The target was mitochondrial cytochrome c oxidase subunit 6 from Neurospora crassa.

Target sequence: SEHHEETFEEFTARYEKEFDAVQDVFELQRNLNNAFAYDLVPSPSVLAAALKAARRVNDFPTAVRVFEGIKAKVENKGQYEQYLAELKPLREELGITLKEDLYPEEAN

Starting minibinder sequence: MRPWASEEDIKLLKLQDKVLESLKKEFGPENVTVADMMHVRSVMERVYYSVFPDGDVDEDILLKVFSFVLFVAVDRIRRRLQ

Modelled complex:
Amino acid sequence: SEHHEETFEEFTARYEKEFDAVQDVFELQRNLNNAFAYDLVPSPSVLAAALKAARRVNDFPTAVRVFEGIKAKVENKGQYEQYLAELKPLREELGITLKEDLYPEEAN
Amino acid sequence: MRPWASEEDIKLLKLQDKVLESLKKEFGPENVTVADMMHVRSVMERVYYSVFPDGDVDEDILLKVFSFVLFVAVDRIRRRLQ
């Protein structure tokens, strides 16, 4: 018989489905914690589903923290900027402000 | 239901950041993981909106919320690092 390790594509499909099914803040946070526990950076499609779920359950702080999580997991700033560029239309549609833009007076 | 990106949401984010900053000072940044960040955020959000459901923030109670969440987070990280 064969032992099947989950591929990145299978991980992506599974978490897209999980986030699409989220109906409350507890489910959102559980799925997000589980996804970010893997030694990988979730694809933009999974992150998009997570952001839509956060909007759906009215959890703005978690939506902001998705981007903080990406920043912590990517290998470099260029990789982070690629994620930001891909997610930008959705972030703007959903009215999500990045942490660095939320506290402009704190920068002083 | 509170407005998206409300003043309360932003106050909560700032409070979460202060807890995370305190943890990084206590344990060093390399010992505060993404899982710790997610845990702090989950606990803080639950307590905050349980105590302030209508957004009428009392500073004395807010200090207790901060202290409680910090205590829980410190205990969790200490147990993991032992």

All structures here were modelled, and every effect on binding was a prediction drawn from them rather than a measurement.

## Trial 1: Positions 40 and 41

The first edits to the binder were valine 40 to leucine and arginine 41 to tyrosine, both in helix 2. Val40 had no lasting contact, while Arg41 lay against target Arg65, pairing two positive charges. For this variant, the interface was predicted to bind better, and it became the current lead.

Tyr41 still rested on target Arg65 and now hydrogen-bonded to it, while Leu40 stayed out of contact. Replacing charge repulsion with a neutral ring probably explained the gain, although the edits were not tested separately.

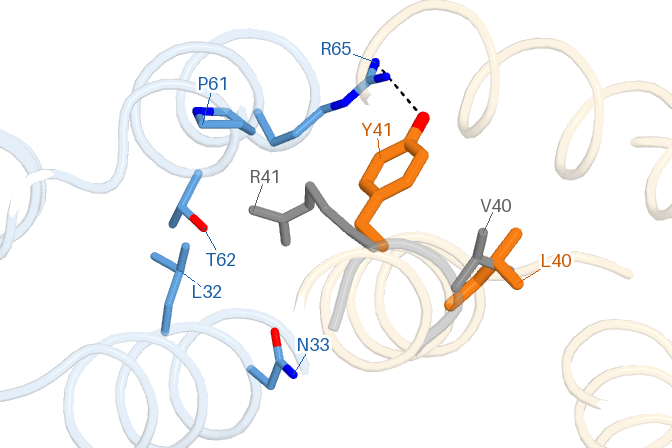
Arginine 41 to tyrosine and valine 40 to leucine, with old side chains gray, new ones orange, and target residues including Asn33, Pro61 and Arg65 blue. Each close-up shows one of several predicted models, with close polar atoms joined by dashes; the description keeps to bonds found in a majority of the models.

## Trial 2: Positions 8, 51 and 67

Each helix received one edit: glutamate 8 to glutamine, valine 51 to threonine and serine 67 to arginine. None of the old residues touched the target consistently. Introduced into the binder, the edits improved predicted affinity, and all were carried forward.

The new residues also lay outside the interface, so the contacts did not explain the gain.

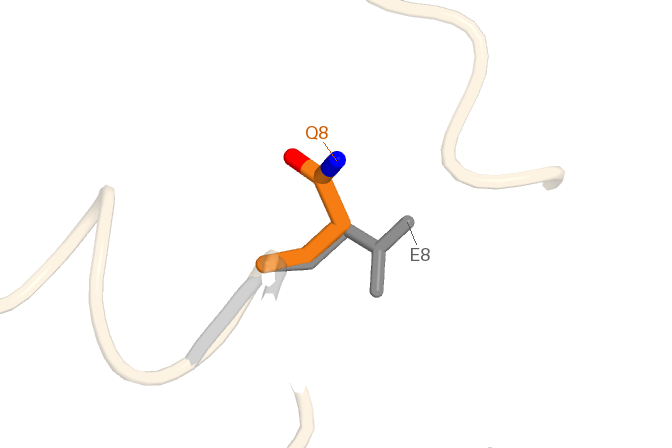
Glutamate 8 to glutamine, with no target residue near enough to show.

## Trial 3: Positions 2 and 45

The edits were arginine 2 to glutamate, in the opening loop, and glutamate 45 to glutamine, in helix 2. The Arg2 backbone had hydrogen-bonded to target Asn58. Glu45 had bonded to target Gln29 and Thr62, touching Pro61 and lying near the like-charged Asp59. Were the pair adopted, the target was expected to be held more weakly, so the current lead stood.

Glu2 lost contact, while Gln45 bonded to target Asp59 and Thr62 but no longer Gln29. Any relief of repulsion was apparently outweighed, perhaps by the charge reversal in the loop.

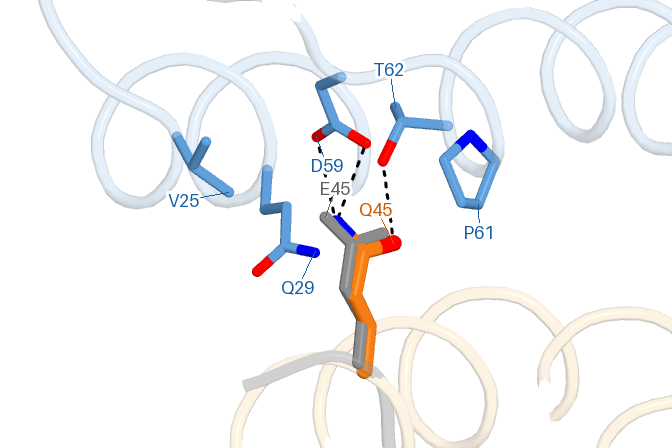
Glutamate 45 to glutamine, near target Gln29, Asp59, Pro61 and Thr62.

## Trial 4: Positions 27, 44, 47 and 75

This trial changed phenylalanine 27 to valine, methionine 44 to threonine, valine 47 to leucine and aspartate 75 to glycine, all helical positions without steady target contacts. According to the structural model, the edits slightly increased binding, and the variant became the current lead.

None of the replacements engaged the target, though binder Met38 now met target Arg65. The small gain may have been indirect.

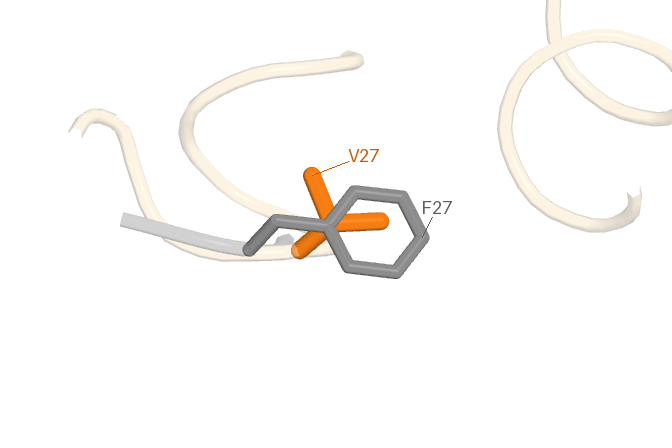
Phenylalanine 27 to valine, with no target residue close enough to appear.

## Trial 5: Positions 1, 5, 8 and 39

The edits were methionine 1 to proline, alanine 5 to serine, glutamine 8 to histidine and histidine 39 to phenylalanine. Met1 and Ala5 had rested on target Asn58 and Phe60, respectively; His39 had grazed target Asn33, and Gln8 had no partner. With these edits made, the binder was predicted to grip about as tightly as the current lead, which was retained.

Ser5 kept the contact with target Phe60, Pro1 and Phe39 made only glancing contacts, and His8 made none. These positions seemed tolerant of change.

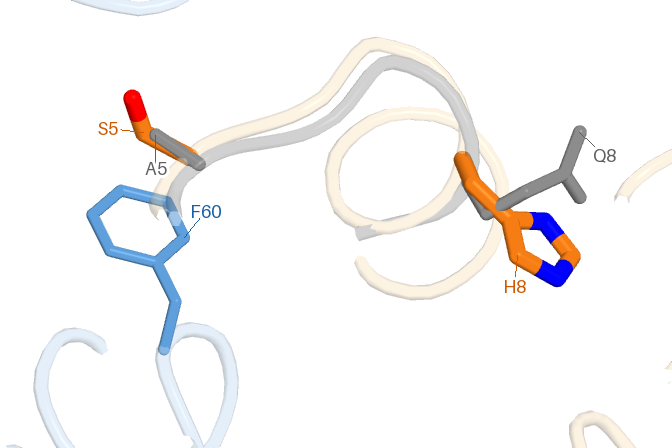
Alanine 5 to serine and glutamine 8 to histidine, with target Phe60.

## Trial 6: Positions 34, 42 and 46

Helix 2 received valine 34 to glutamine, serine 42 to tyrosine and arginine 46 to serine. On the target, Val34 had contacted Phe36, Ala72 and Lys73; Ser42, Gln29 and Asn33; and Arg46, Phe26 and Gln29. As modelled, the variant probably bound about as strongly as the current lead, and it was not kept.

Gln34 made only faint contacts and Ser46 none, but Tyr42 lay against target Phe26 and Gln29. Its ring may have replaced some of the lost packing.

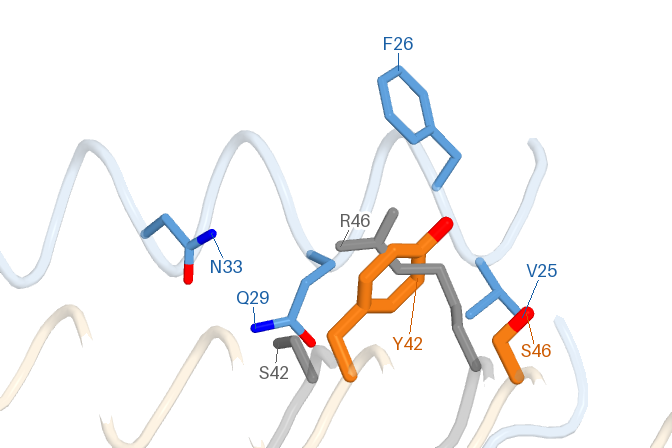
Serine 42 to tyrosine and arginine 46 to serine, near target Phe26, Gln29 and Asn33.

## Trial 7: Positions 13 and 46

The edits were leucine 13 to valine and arginine 46 to asparagine. Leu13, in helix 1, had nestled among target Phe60, Pro61, Val64, Arg65 and Tyr103, while Arg46 had reached target Phe26 and Gln29. For this variant, the computed interface bound much the same, leaving the current lead in place.

Val13 touched target Pro61, Val64 and Leu102, and Asn46 preserved the hydrogen bond to target Gln29. A smaller aliphatic residue apparently sufficed on the largely nonpolar patch.

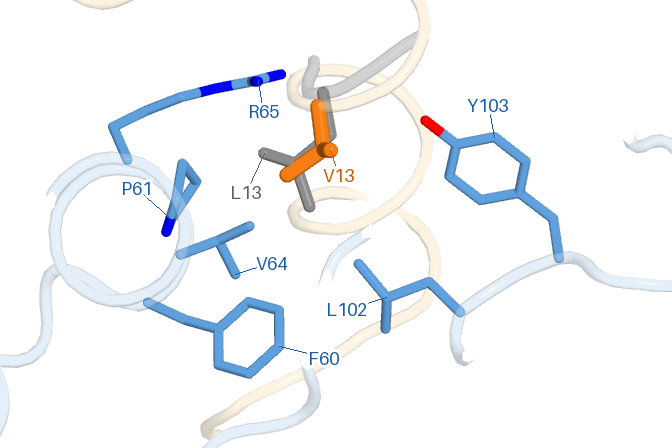
Leucine 13 to valine, among target Phe60, Pro61, Val64 and Leu102.

## Trial 8: Positions 4, 17, 34 and 38

This trial changed tryptophan 4 to phenylalanine, and aspartate 17, valine 34 and methionine 38 each to tyrosine. Trp4 had occupied a target pocket including Ala54, Arg55, Phe60, Ala63 and Ile96. Asp17 had formed salt bridges with target Arg65 and Lys99, and Val34 and Met38 had both touched target Phe36. Together, the edits severely compromised predicted affinity and were discarded.

No reliable bound arrangement emerged, so contacts could not identify the cause. Lost charge pairing and crowding by the new rings were both plausible.

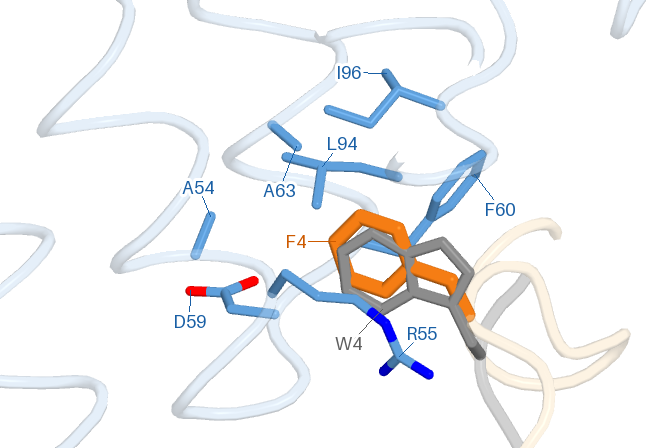
Tryptophan 4 to phenylalanine, with target Ala54, Arg55, Phe60, Ala63 and Ile96.

## Trial 9: Positions 1, 4 and 5

The opening loop received methionine 1 to histidine, tryptophan 4 to tyrosine and alanine 5 to glycine. Met1 and Ala5 had touched target Asn58 and Phe60, and Trp4 had hydrogen-bonded from its pocket to the backbone of target Leu94 and Gly95. Had the edits been adopted, the target would have been held about equally tightly, by prediction; the current lead stayed.

Tyr4 lost those bonds but still met target Arg55, Asn58, Asp59 and Phe60, while His1 and Gly5 only brushed the surface. A smaller aromatic ring seemed adequate, perhaps helped by a new salt bridge from binder Lys14 to target Glu106.

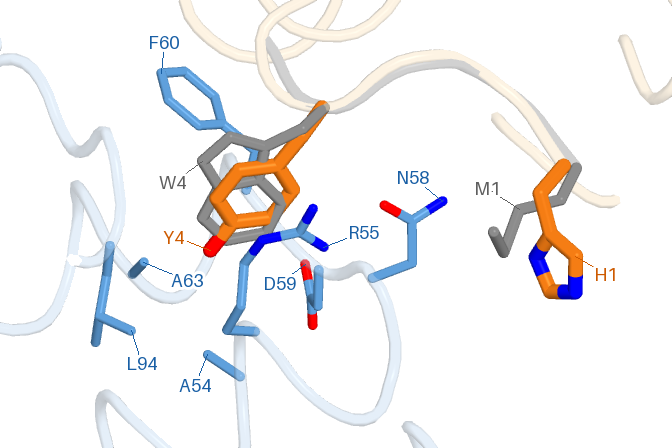
Tryptophan 4 to tyrosine and methionine 1 to histidine, near target Arg55, Asn58, Asp59 and Phe60.

## Trial 10: Positions 13, 16 and 17

Helix 1 received leucine 13 to proline, glutamine 16 to glycine and aspartate 17 to glutamine. All three old residues had engaged target Arg65, with Leu13 also covering the nonpolar patch and Asp17 pairing with target Lys99. Once edited, the binder was predicted to grip far more loosely than the current lead, and it was set aside.

Pro13 touched only target Val64, Gly16 had no partner, and Gln17 hydrogen-bonded to target Lys99 without either salt bridge. Proline and glycine also tend to destabilize helices, which probably compounded these losses.

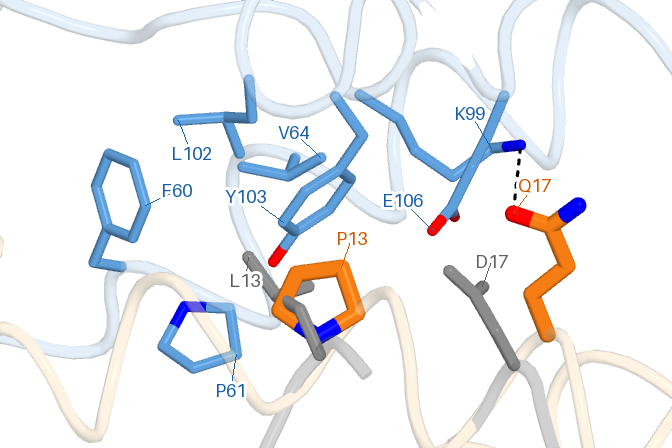
Leucine 13 to proline and aspartate 17 to glutamine, with target Pro61, Val64, Lys99 and Tyr103.

## Trial 11: Positions 5 and 41

The edits were alanine 5 to tyrosine and tyrosine 41 to tryptophan. Ala5 had touched target Phe60, and Tyr41 had leaned on and hydrogen-bonded to target Arg65. According to the model, the pair left binding essentially unaffected, and it was not carried forward.

Tyr5 reached target Phe60 and Leu102, while Trp41 lay against target Arg65 and Glu68 without the hydrogen bond. That bond therefore appeared dispensable.

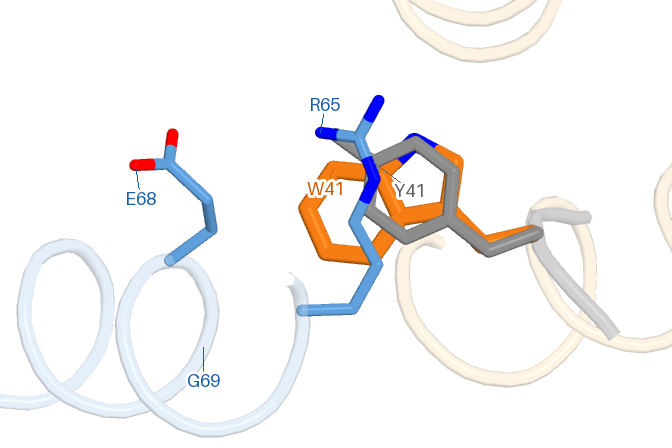
Tyrosine 41 to tryptophan, beside target Arg65, Glu68 and Gly69.

## Trial 12: Positions 41 and 42

This trial changed tyrosine 41 to phenylalanine and serine 42 to aspartate. Tyr41 had engaged target Arg65, while Ser42 had touched target Gln29 and hydrogen-bonded to Asn33. The modelled variant probably bound about as strongly, so the current lead remained.

Asp42 reproduced the serine's contacts, and Phe41 still rested on target Arg65. This suggested that the neutral ring mattered more than its hydroxyl.

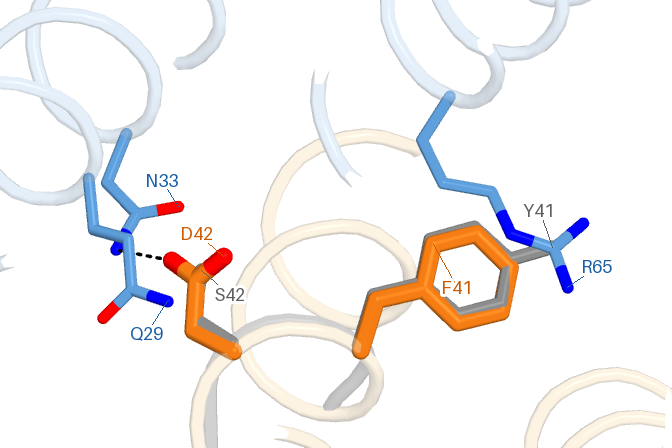
Serine 42 to aspartate and tyrosine 41 to phenylalanine, with target Gln29, Asn33 and Arg65.

## Trial 13: Positions 5, 19, 41 and 45

The edits were alanine 5 to proline, valine 19 to alanine, tyrosine 41 to phenylalanine and glutamate 45 to histidine. On the target, Ala5 had met Phe60, Tyr41 had met Arg65, and Glu45 had bonded to Gln29 and Thr62 near Asp59; Val19 had no partner. For this variant, the interface was predicted to bind about the same, and the edits were dropped.

Pro5 and Phe41 preserved their packing, and His45 hydrogen-bonded to target Asp59. Removing the repulsion may have balanced losing the glutamate's bonds.

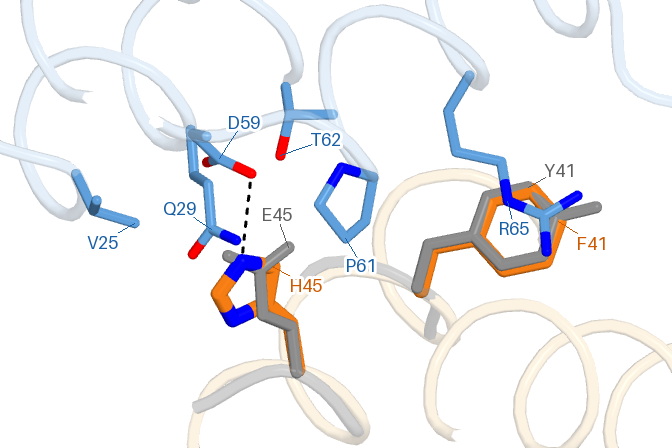
Glutamate 45 to histidine and tyrosine 41 to phenylalanine, near target Gln29, Asp59, Thr62 and Arg65.

## Trial 14: Positions 13, 37, 38 and 41

This trial changed leucine 13 to methionine, methionine 37 to serine, methionine 38 to alanine and tyrosine 41 to tryptophan. Leu13 had covered the nonpolar patch, and Met37 had skimmed target Glu68, Gly69 and Ala72. Met38 had touched target Leu32, Phe36 and Arg65, the last shared with binder Tyr41. Introduced together, the edits roughly conserved predicted affinity and were not retained.

Met13 covered much of the same patch, and Trp41 added target Glu68. Ser37 made no contact, and Ala38 met only target Asn33. Either the helix 2 methionines contributed little or the other edits compensated.

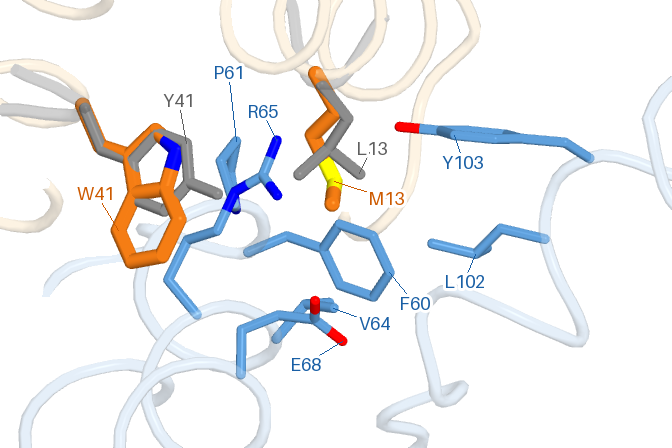
Leucine 13 to methionine and tyrosine 41 to tryptophan, with target Phe60, Val64, Arg65 and Glu68.

## Trial 15: Positions 13, 34 and 41

The edits were leucine 13 to tyrosine, valine 34 to phenylalanine and tyrosine 41 to arginine. Leu13 had occupied the nonpolar patch, Val34 had touched target Phe36, Ala72 and Lys73, and Tyr41 had bonded to target Arg65. Were these adopted, the target was predicted to be held more weakly, so the current lead stood.

Tyr13 spread further and hydrogen-bonded to target Glu68, but Phe34 kept only target Phe36, and Arg41 again faced target Arg65. Renewed repulsion was a likely cause, consistent with the first trial, though the bulkier rings may have contributed.

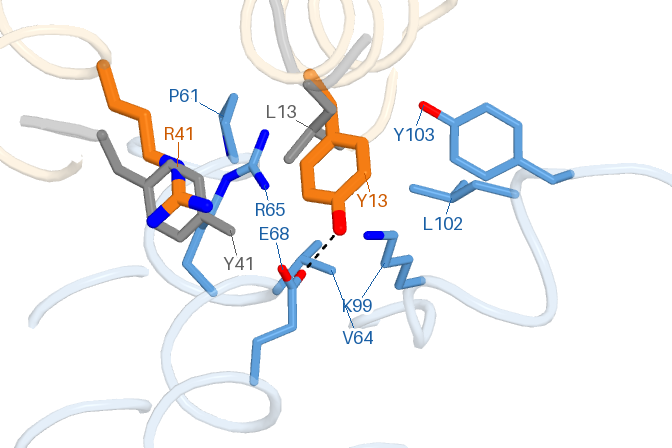
Leucine 13 to tyrosine and tyrosine 41 to arginine, near target Val64, Arg65, Glu68 and Lys99.

## Trial 16: Positions 4 and 45

This trial changed tryptophan 4 to isoleucine and glutamate 45 to asparagine. Trp4 had filled the pocket beside target Phe60, and Glu45 had bonded to target Gln29 and Thr62. In the structural model, the pair decreased binding, and it was rejected.

Asn45 kept both hydrogen bonds and added one to target Asp59, whereas Ile4 lost steady contact altogether. The vacated pocket seemed the likelier cause.

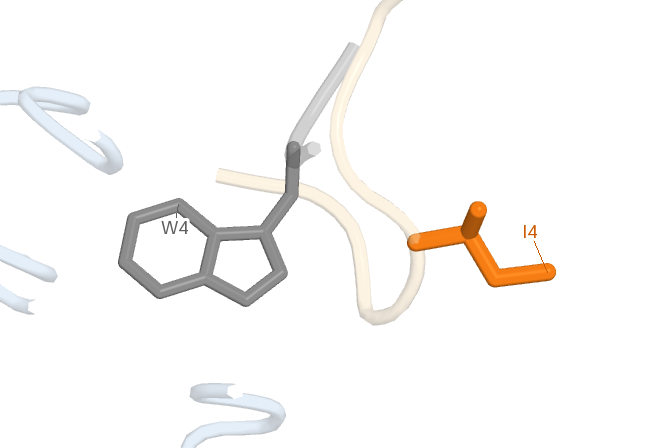
Tryptophan 4 to isoleucine, with the old binder overlaid on the new pose and no target residue near enough to show.

## Trial 17: Positions 2, 10 and 13

The edits were arginine 2 to tyrosine, isoleucine 10 to tyrosine and leucine 13 to valine. The Arg2 backbone had bonded to target Asn58, Ile10 had touched target Leu102, and Leu13 had covered the nonpolar patch. By prediction, the variant probably bound far less strongly, and it was not kept.

Tyr2 moved onto target Gly95, Ile96 and Thr97, Tyr10 met target Phe60 and Leu102, and Val13 rested only on target Pro61 and Tyr103. Since Val13 had been tolerated earlier, suspicion fell on the tyrosines or the combination, which may have displaced the loop and helix 1.

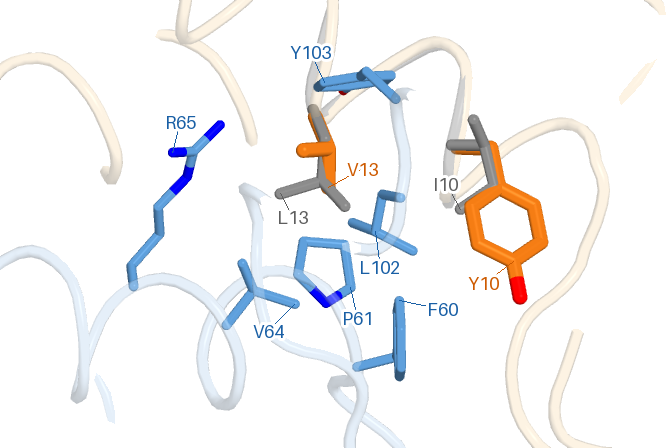
Leucine 13 to valine and isoleucine 10 to tyrosine, with target Phe60, Pro61, Leu102 and Tyr103.

## What the target favored

The best design came from trial 4 and combined the edits of trials 1, 2 and 4. It was predicted to bind far better than the starting design, with a confidently modelled interface.

Final sequence: MRPWASEQDIKLLKLQDKVLESLKKEVGPENVTVADMMHLYSVTERLYYSTFPDGDVDEDILLKVFRFVLFVAVGRIRRRLQ

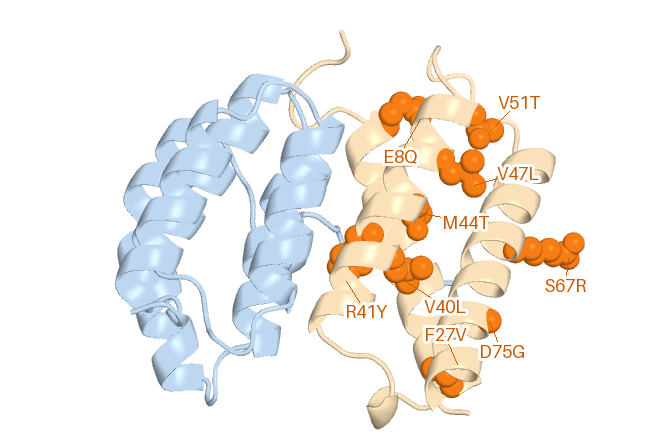
The final complex, with the target pale blue, the binder pale orange, and side chains that differ from the start as orange spheres.

Binder positions 4, 13, 17 and 41 appeared to carry the interface, although edits always came in groups and individual roles remained inferences. The predictions favored tryptophan or tyrosine at 4 for the pocket beside target Phe60, and leucine, methionine or valine at 13 for the patch around target Pro61 and Val64. They favored aspartate at 17, paired with target Arg65 and Lys99, and a neutral aromatic ring at 41 against target Arg65. Binder positions 1, 5, 42 and 46 accepted varied side chains.

The predictions argued against a positive charge at binder position 41, isoleucine at 4, loss of the acid at 17, and proline or glycine on the contact face of helix 1. They also favored keeping binder Arg2 and Ile10, since every variant that replaced either was expected to bind more weakly.